Changes to a nanobody against a Streptomyces DUF3052 protein

Target, the DUF3052 domain-containing protein from Streptomyces longisporoflavus: MSETARQASSGRDLAERLGFEPSQTVLVFGRGGECDQALRASIEEVTGAEVVNEEYADAVDVVLLWWRRDDGDLRDTLTRAKESLADGGRIWLLTPKVEHDGYVDPSEINDSGQAAGLGQTSSITLTRNWLAACLQPPAVM

Starting nanobody (numbered sequentially, not by an antibody scheme): EVQLVESGGGLVQAGGSLRLSCVASGIAVETAILAWYRQPPGNERDWVATIHGSTKLYADSVKGRFTVSRDNAKNTLYLQMNSLEPEDTATYYCWDFVDDIWGQGTLVTVSS

Folding the sequences together gives this model.
């Protein structure tokens, strides 16, 4: 890796940290504002397929969910997102950082996830303004 | 520090062409997620195009007329604008998604 690549690895690092793989189907919920098209470009670069929306009828590998505190009932939304997942799928819940409007308390994320039958497996910084929490159904014991 | 500096704006007649440049420092355009936005006078900022790796996305209003590209050796993002229309008049901005950094903008005016 060159020093230039280290300075500019933010886009590549993001795709790797979110764990996208070729041929995955990715469903996007919610409104990311300026971020919608940028994240879409990054996802499609890796998966090789266009992201899908709520009208998509089949199971998906990943749900990306843009969420702000005032967007309604997080538990209900996570329950619907979970129903869209294929086996082994995951949800990336995208919420504002604490210094921004619409910030979601980590305890609310944890509580809503558990109520929907999901566990949080990781959390990363997505951008200067956004955090990403990975939520997954429990593995079979 | 991430900086983005746009240039290439100006006055052009309808049907004409312009190429905008966005010189980046502090990031590499090769791996960054970068976009062009525009703000028409008295209106909100509208998405124009996004580039990451080999993936390019365009707003419906500019498809077939505008092309986003980059030159990695010069660390520069481009927007080639063809078949310009008066409604393309706006200040054009480049934007770095991960860092949430905007350039200062470059004004494009398309006259009839």
């Amino acid at each position: 890796m060159s020093e230039t690549a280290r300075q500019a690895s933010s886009g590549r690092d993001l795709a790797e940290r979110l764990g996208f793989e070729p041929s995955q189907t990715v469903l996007v919920f919610g409104r990311g504002g300026e971020c919608d098209q940028a994240l879409r470009a990054s996802i499609e670069e890796v998966t090789g397929a266009e992201v899908v929306n709520e009208e998509y009828a089949d199971a998906v590998d990943v749900v990306l969910l843009w969420w702000r505190r005032d967007d309604g009932d997080l538990r209900d939304t996570l329950t619907r997102a979970k129903e869209s997942l294929a086996d082994g799928g995951r949800i990336w819940l995208l919420t504002p950082k604490v210094e921004h409007d619409g910030y979601v308390d980590p305890s609310e994320i944890n509580d809503s996830g558990q109520a929907a039958g999901l566990g949080q497996t990781s959390s990363i910084t997505l951008t200067r303004n956004w955090l990403a929490a990975c939520l997954q159904p429990p593995a079979v014991m | 520090e991430v900086q983005l500096v746009e240039s290439g704006g100006g006055l052009v007649q309808a049907g004409g062409s312009l190429r905008l440049s966005c010189v980046a420092s502090g990031i590499a355009v090769e791996t960054a997620i970068l976009a062009w936005y525009r703000q028409p006078p008295g209106n909100e900022r509208d998405w124009v195009a996004t580039i990451h790796g080999s993936t390019k996305l365009y707003a419906d209003s500019v498809k077939g007329r505008f092309t986003v590209s980059r030159d990695n050796a010069k660390n520069t993002l481009y927007l080639q604008m063809n078949s310009l229309e008066p409604e393309d008049t706006a200040t054009y901005y480049c934007w770095d998604f991960v860092d949430d950094i905007w350039g200062q903008g470059t004004l494009v005016t398309v006259s009839s």

Every structure and outcome here reflects a computed view of the interface, not a laboratory measurement.

1. Q: Would Leu57→Phe hurt how the starting nanobody, the first template, sticks to the target? A: Yes, it is predicted to hurt badly. In CDR2, Leu57 rests against target Arg40 and Ala41, whereas the Phe design has no reliable placement. A rigid ring may be too bulky against this helix.

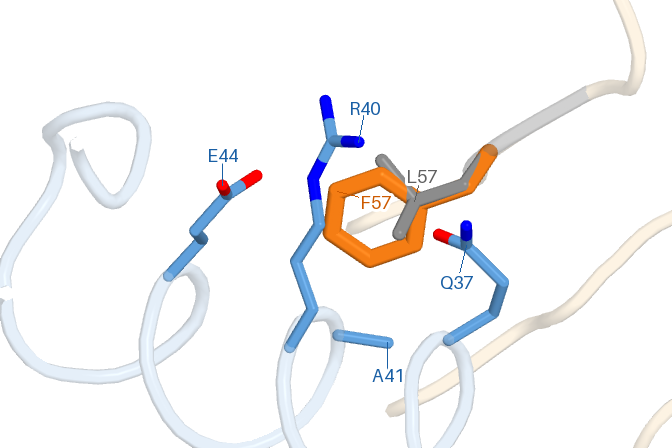
Leu57→Phe laid onto the template's pose, with the old side chain gray, the new one orange and target Gln37, Arg40, Ala41 and Glu44 blue. Here and below, any dashes link polar atoms that lie close in one sampled model; the discussion ignores those that don't recur across predictions.

2. Q: Does Thr50→Arg compromise recognition of the target? A: Yes, predicted recognition suffers severely. Thr50 in CDR2 only grazes target Gln37, Ala38 and Ala41, and with Arg the binding arrangement becomes uncertain. There is probably little room here for a long, charged side chain.

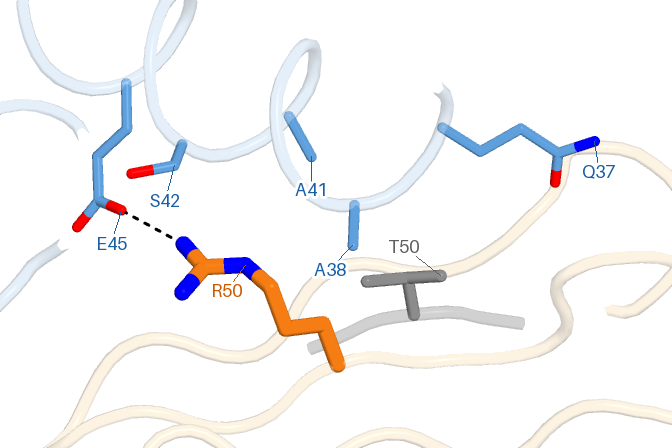
Thr50→Arg beside target Gln37, Ala38 and Ala41.

3. Q: How does Leu57→Met compare with the template? A: It probably underperforms. Leucine's packing against target Arg40 and Ala41 gives way to a complex that cannot be modelled with confidence. Methionine is also hydrophobic, so leucine's branched shape may matter.

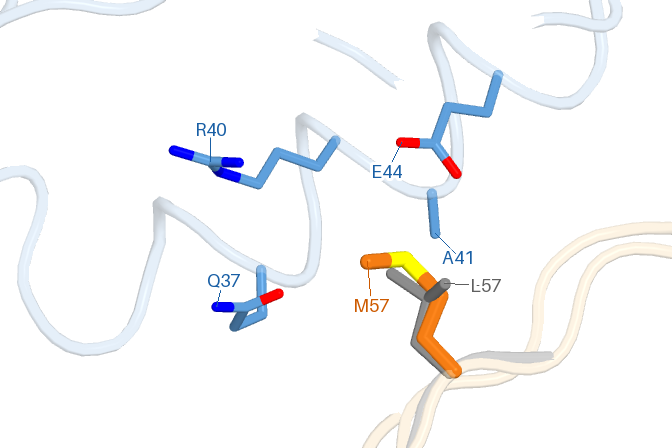
Leu57→Met with target Gln37, Arg40, Ala41 and Glu44.

4. Q: Is Val98→Leu expected to improve, impair or maintain binding? A: It is predicted to improve binding, and this design becomes the template. Val98 in CDR3 shares a backbone-to-backbone hydrogen bond with target Arg128. Leu98 lacks that bond and only brushes target Leu14 and Arg128, so the contacts do not explain the gain.

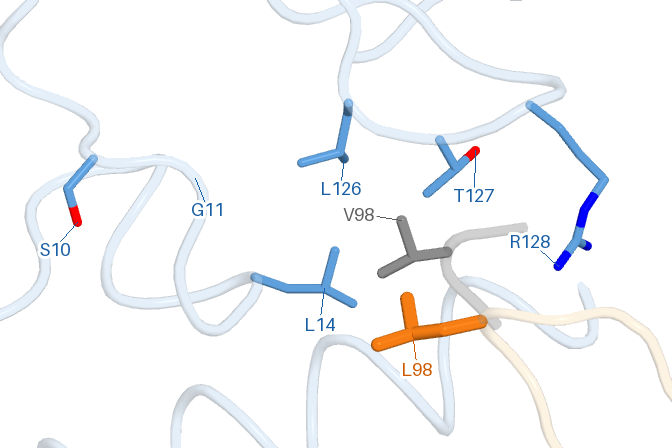
Val98→Leu near target Leu14, Thr127 and Arg128.

5. Q: Does Leu98→Met impair binding to the target? A: Yes, modelled binding is impaired, so Leu98 stays. In place of leucine's faint contacts, Met98 lies against target Gly11 and restores the backbone bond to Arg128, while binder Phe97 gains contact with target Leu14. These added contacts leave the decline unexplained.

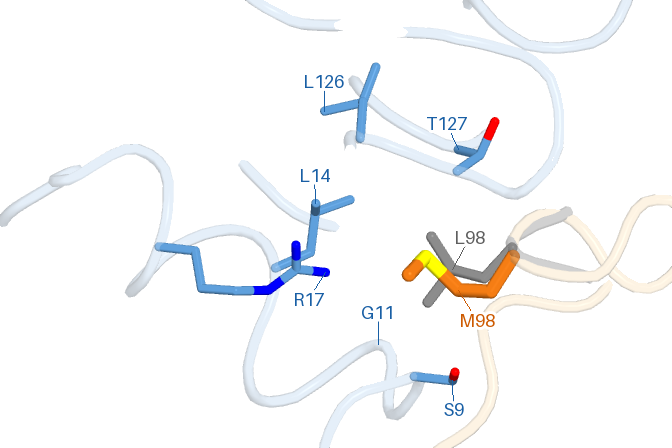
Leu98→Met, with the template laid onto the new pose, near target Gly11, Leu14 and Thr127.

6. Q: Would Ser54→Tyr hurt the binder's hold on the target? A: Yes, it is predicted to hurt. Ser54 in CDR2 hydrogen-bonds to target Glu45 through both its backbone and its hydroxyl. Tyr54 keeps only the backbone bond, although binder Phe97 picks up target Leu14. Serine's short side chain probably positions a hydroxyl for the carboxylate in a way tyrosine cannot.

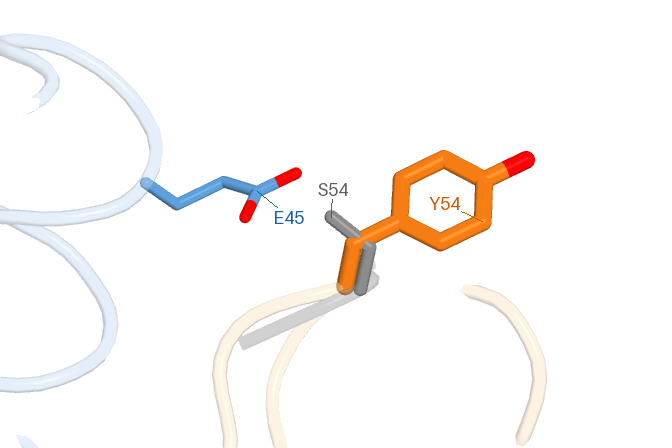
Ser54→Tyr and target Glu45, with the template laid onto the new pose.

7. Q: Does Leu57→Phe compromise recognition now that the template carries Leu98? A: Yes, predicted recognition again falls sharply. Leu57 sits against target Gln37, Arg40 and Ala41, while Phe yields no dependable pose. The same result in two backgrounds suggests a local problem of fit.

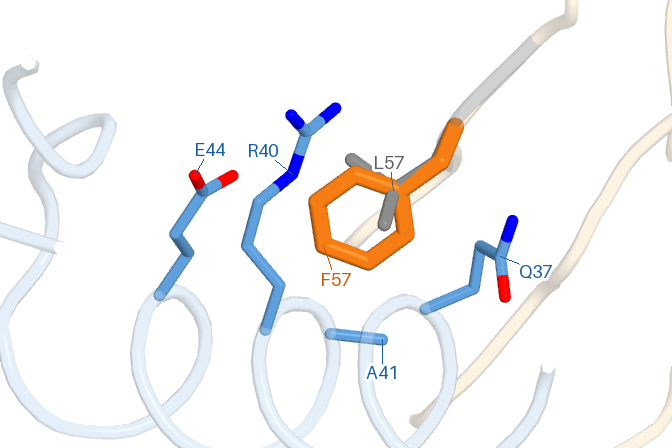
Leu57→Phe overlaid on the template's pose, beside target Gln37, Arg40 and Ala41.

8. Q: How does Leu57→Tyr fare against the template? A: It probably underperforms by a wide margin. Leucine's contacts with target Gln37, Arg40 and Ala41 are replaced by no clear binding mode. Adding a hydroxyl does not rescue the ring, which supports the idea that aromatic bulk fits poorly here.

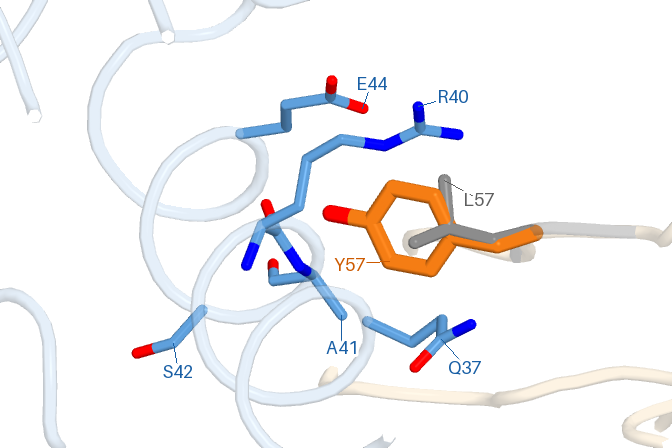
Leu57→Tyr overlaid on the template's pose, with target Gln37, Arg40, Ala41 and Glu44.

9. Q: Is His52→Met likely to improve, impair or maintain binding? A: It is expected to impair binding greatly. His52 in CDR2 leans on target Ala41, Ser42 and Glu45, and the Met design cannot be placed reliably. A flat, polar ring may suit this partly polar patch better than a flexible hydrophobic chain.

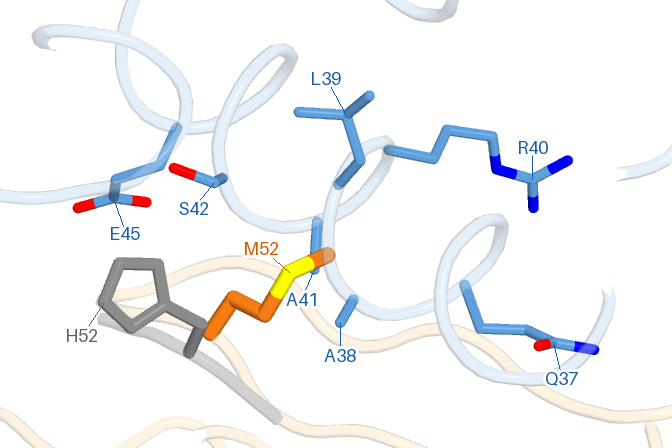
His52→Met laid onto the template's pose, near target Ala41, Ser42 and Glu45.

10. Q: Does Leu98→Ala impair binding? A: No, predicted binding is about the same, and the template keeps Leu98. Leucine skims target Leu14 and Arg128, whereas alanine skims Ser10 and Arg128, and binder Phe97 gains contact with target Leu14. A large side chain therefore seems unnecessary at position 98.

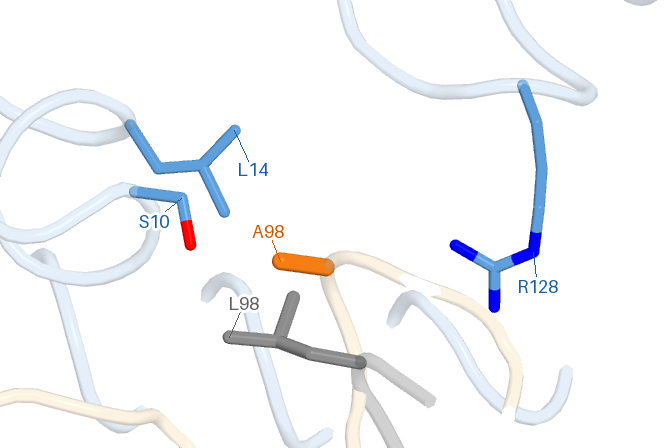
Leu98→Ala with target Ser10, Leu14 and Arg128.

11. Q: Would Thr55→Val hurt how the binder sticks? A: No, it is predicted to help a great deal, and Val55 joins Leu98 in the template. Thr55 in CDR2 touches target Ala41 and makes backbone and side-chain hydrogen bonds to Glu45. Valine gives up both bonds and nestles against target Ala41, Glu44 and Glu45. Swapping a hydroxyl for a methyl may suit the alanine and the glutamates' carbon stems, while binder Ser54 still offers the Glu45 carboxylate a partner.

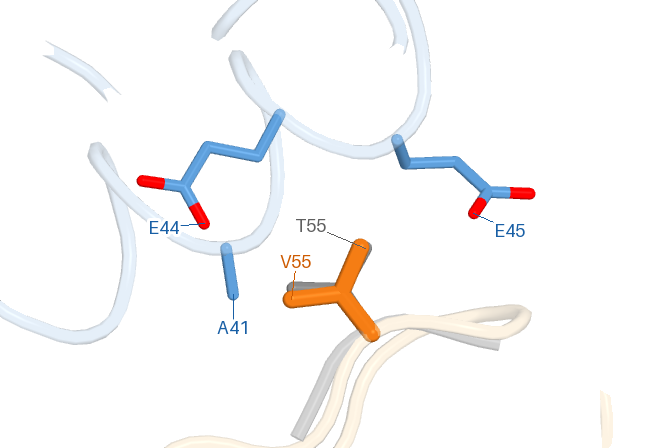
Thr55→Val beside target Ala41, Glu44 and Glu45.

12. Q: Does Asp100→Tyr compromise recognition of the target? A: Yes, modelled recognition is heavily compromised. In the template, Asp100 of CDR3 lies against target Arg128 and forms a salt bridge with it. The Tyr design has no trustworthy pose, plausibly because the negative charge is gone.

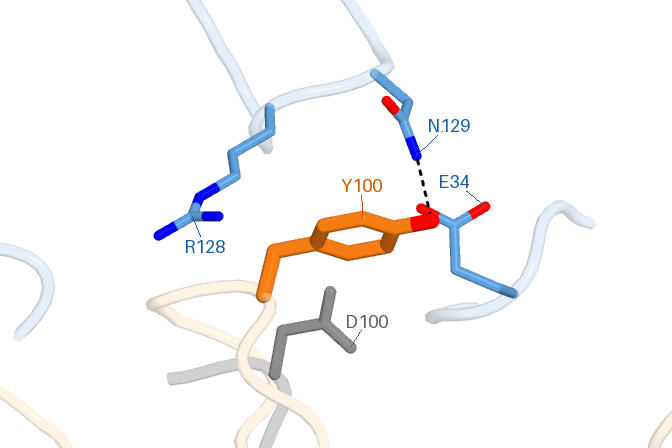
Asp100→Tyr near target Glu34, Arg128 and Asn129.

13. Q: How does Thr50→Ser measure up to the template? A: It probably falls far short. Thr50 now presses on target Gln37, and with serine the complex becomes uncertain. Serine keeps the hydroxyl but lacks the methyl, which may support that contact or the local shape of CDR2.

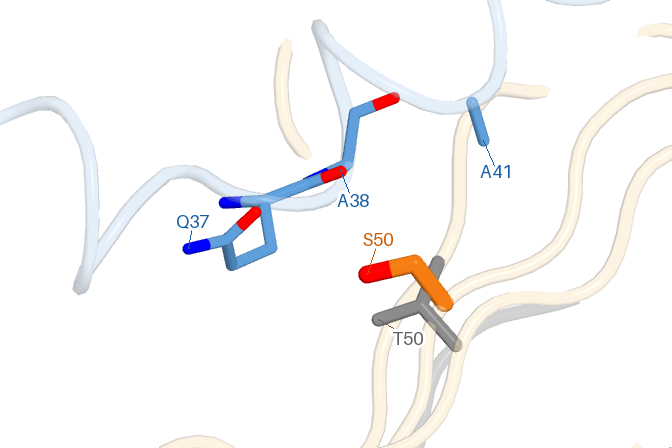
Thr50→Ser with target Gln37, Ala38 and Ala41.

14. Q: Should Asp100→Ile improve, impair or maintain binding? A: It is predicted to impair binding severely. Isoleucine cannot replace the salt bridge to target Arg128, and no convincing arrangement emerges. Two differently shaped neutral residues both fare poorly, which points to charge, though their bulk could also contribute.

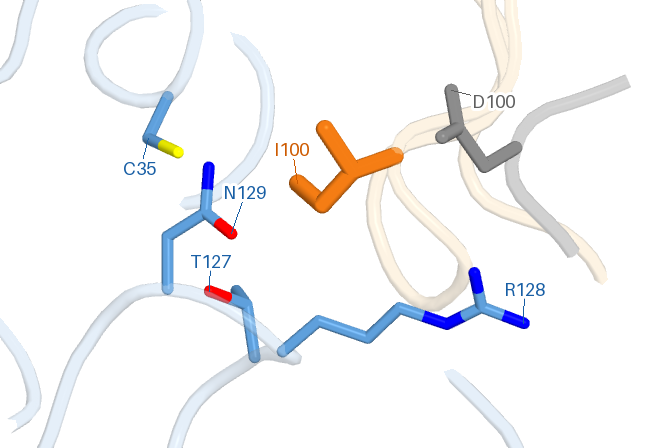
Asp100→Ile beside target Thr127, Arg128 and Asn129.

15. Q: Does Ser54→Met impair binding to the target? A: Yes, computed binding is much poorer, and the template stands. Ser54 makes two hydrogen bonds to target Glu45, while the Met design's position is unresolved. As with tyrosine, losing a small, well-placed hydrogen-bond donor is a plausible cause.

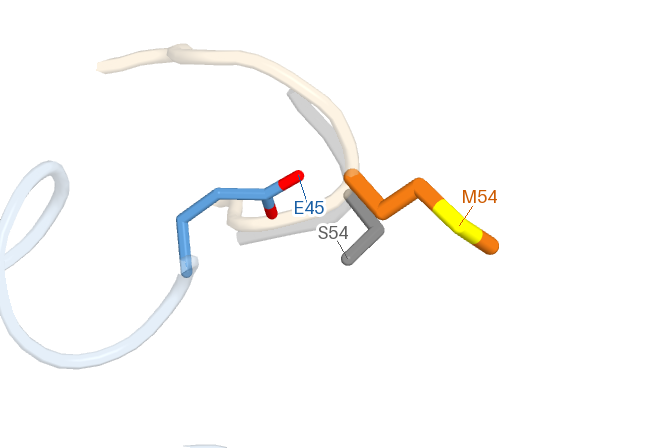
Ser54→Met and target Glu45.

The best design overall carries Thr55→Val/Val98→Leu and is predicted to bind far better than the starting nanobody: EVQLVESGGGLVQAGGSLRLSCVASGIAVETAILAWYRQPPGNERDWVATIHGSVKLYADSVKGRFTVSRDNAKNTLYLQMNSLEPEDTATYYCWDFLDDIWGQGTLVTVSS

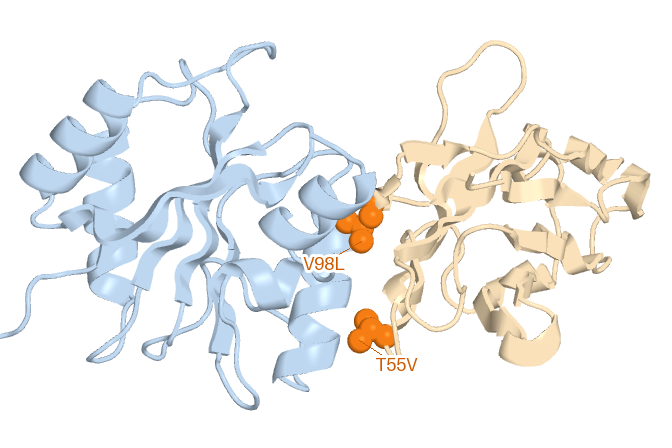
The final complex, with the target pale blue, the binder pale orange and the side chains from Thr55→Val/Val98→Leu as orange spheres.

The predictions favor a binder whose CDR2 fits closely along the target's helical stretch from Gln37 to Glu45. That means compact, branched side chains at Thr50, Val55 and Leu57, and a small hydroxyl at Ser54 for target Glu45. They also favor the polar ring of His52, which in the final model hydrogen-bonds to target Asp13 as well as lying on the helix.

In CDR3, they favor an acidic Asp100 opposite target Arg128, and leucine or alanine over methionine at position 98. Binder Phe97 covers target Leu14, Glu34, Cys35, Ala38 and Thr127, and binder Ile33, Trp47 and Trp95 add packing, but no design tests these positions.

The changes to avoid, by these predictions, are aromatic rings or methionine at binder position 57, arginine or serine at 50, methionine at 52, large side chains at 54 and bulky neutral ones at 100. Hydrogen bonds are best judged site by site: beside the same target Glu45, the predictions favor keeping the hydroxyl at binder position 54 and trading it for a methyl at 55.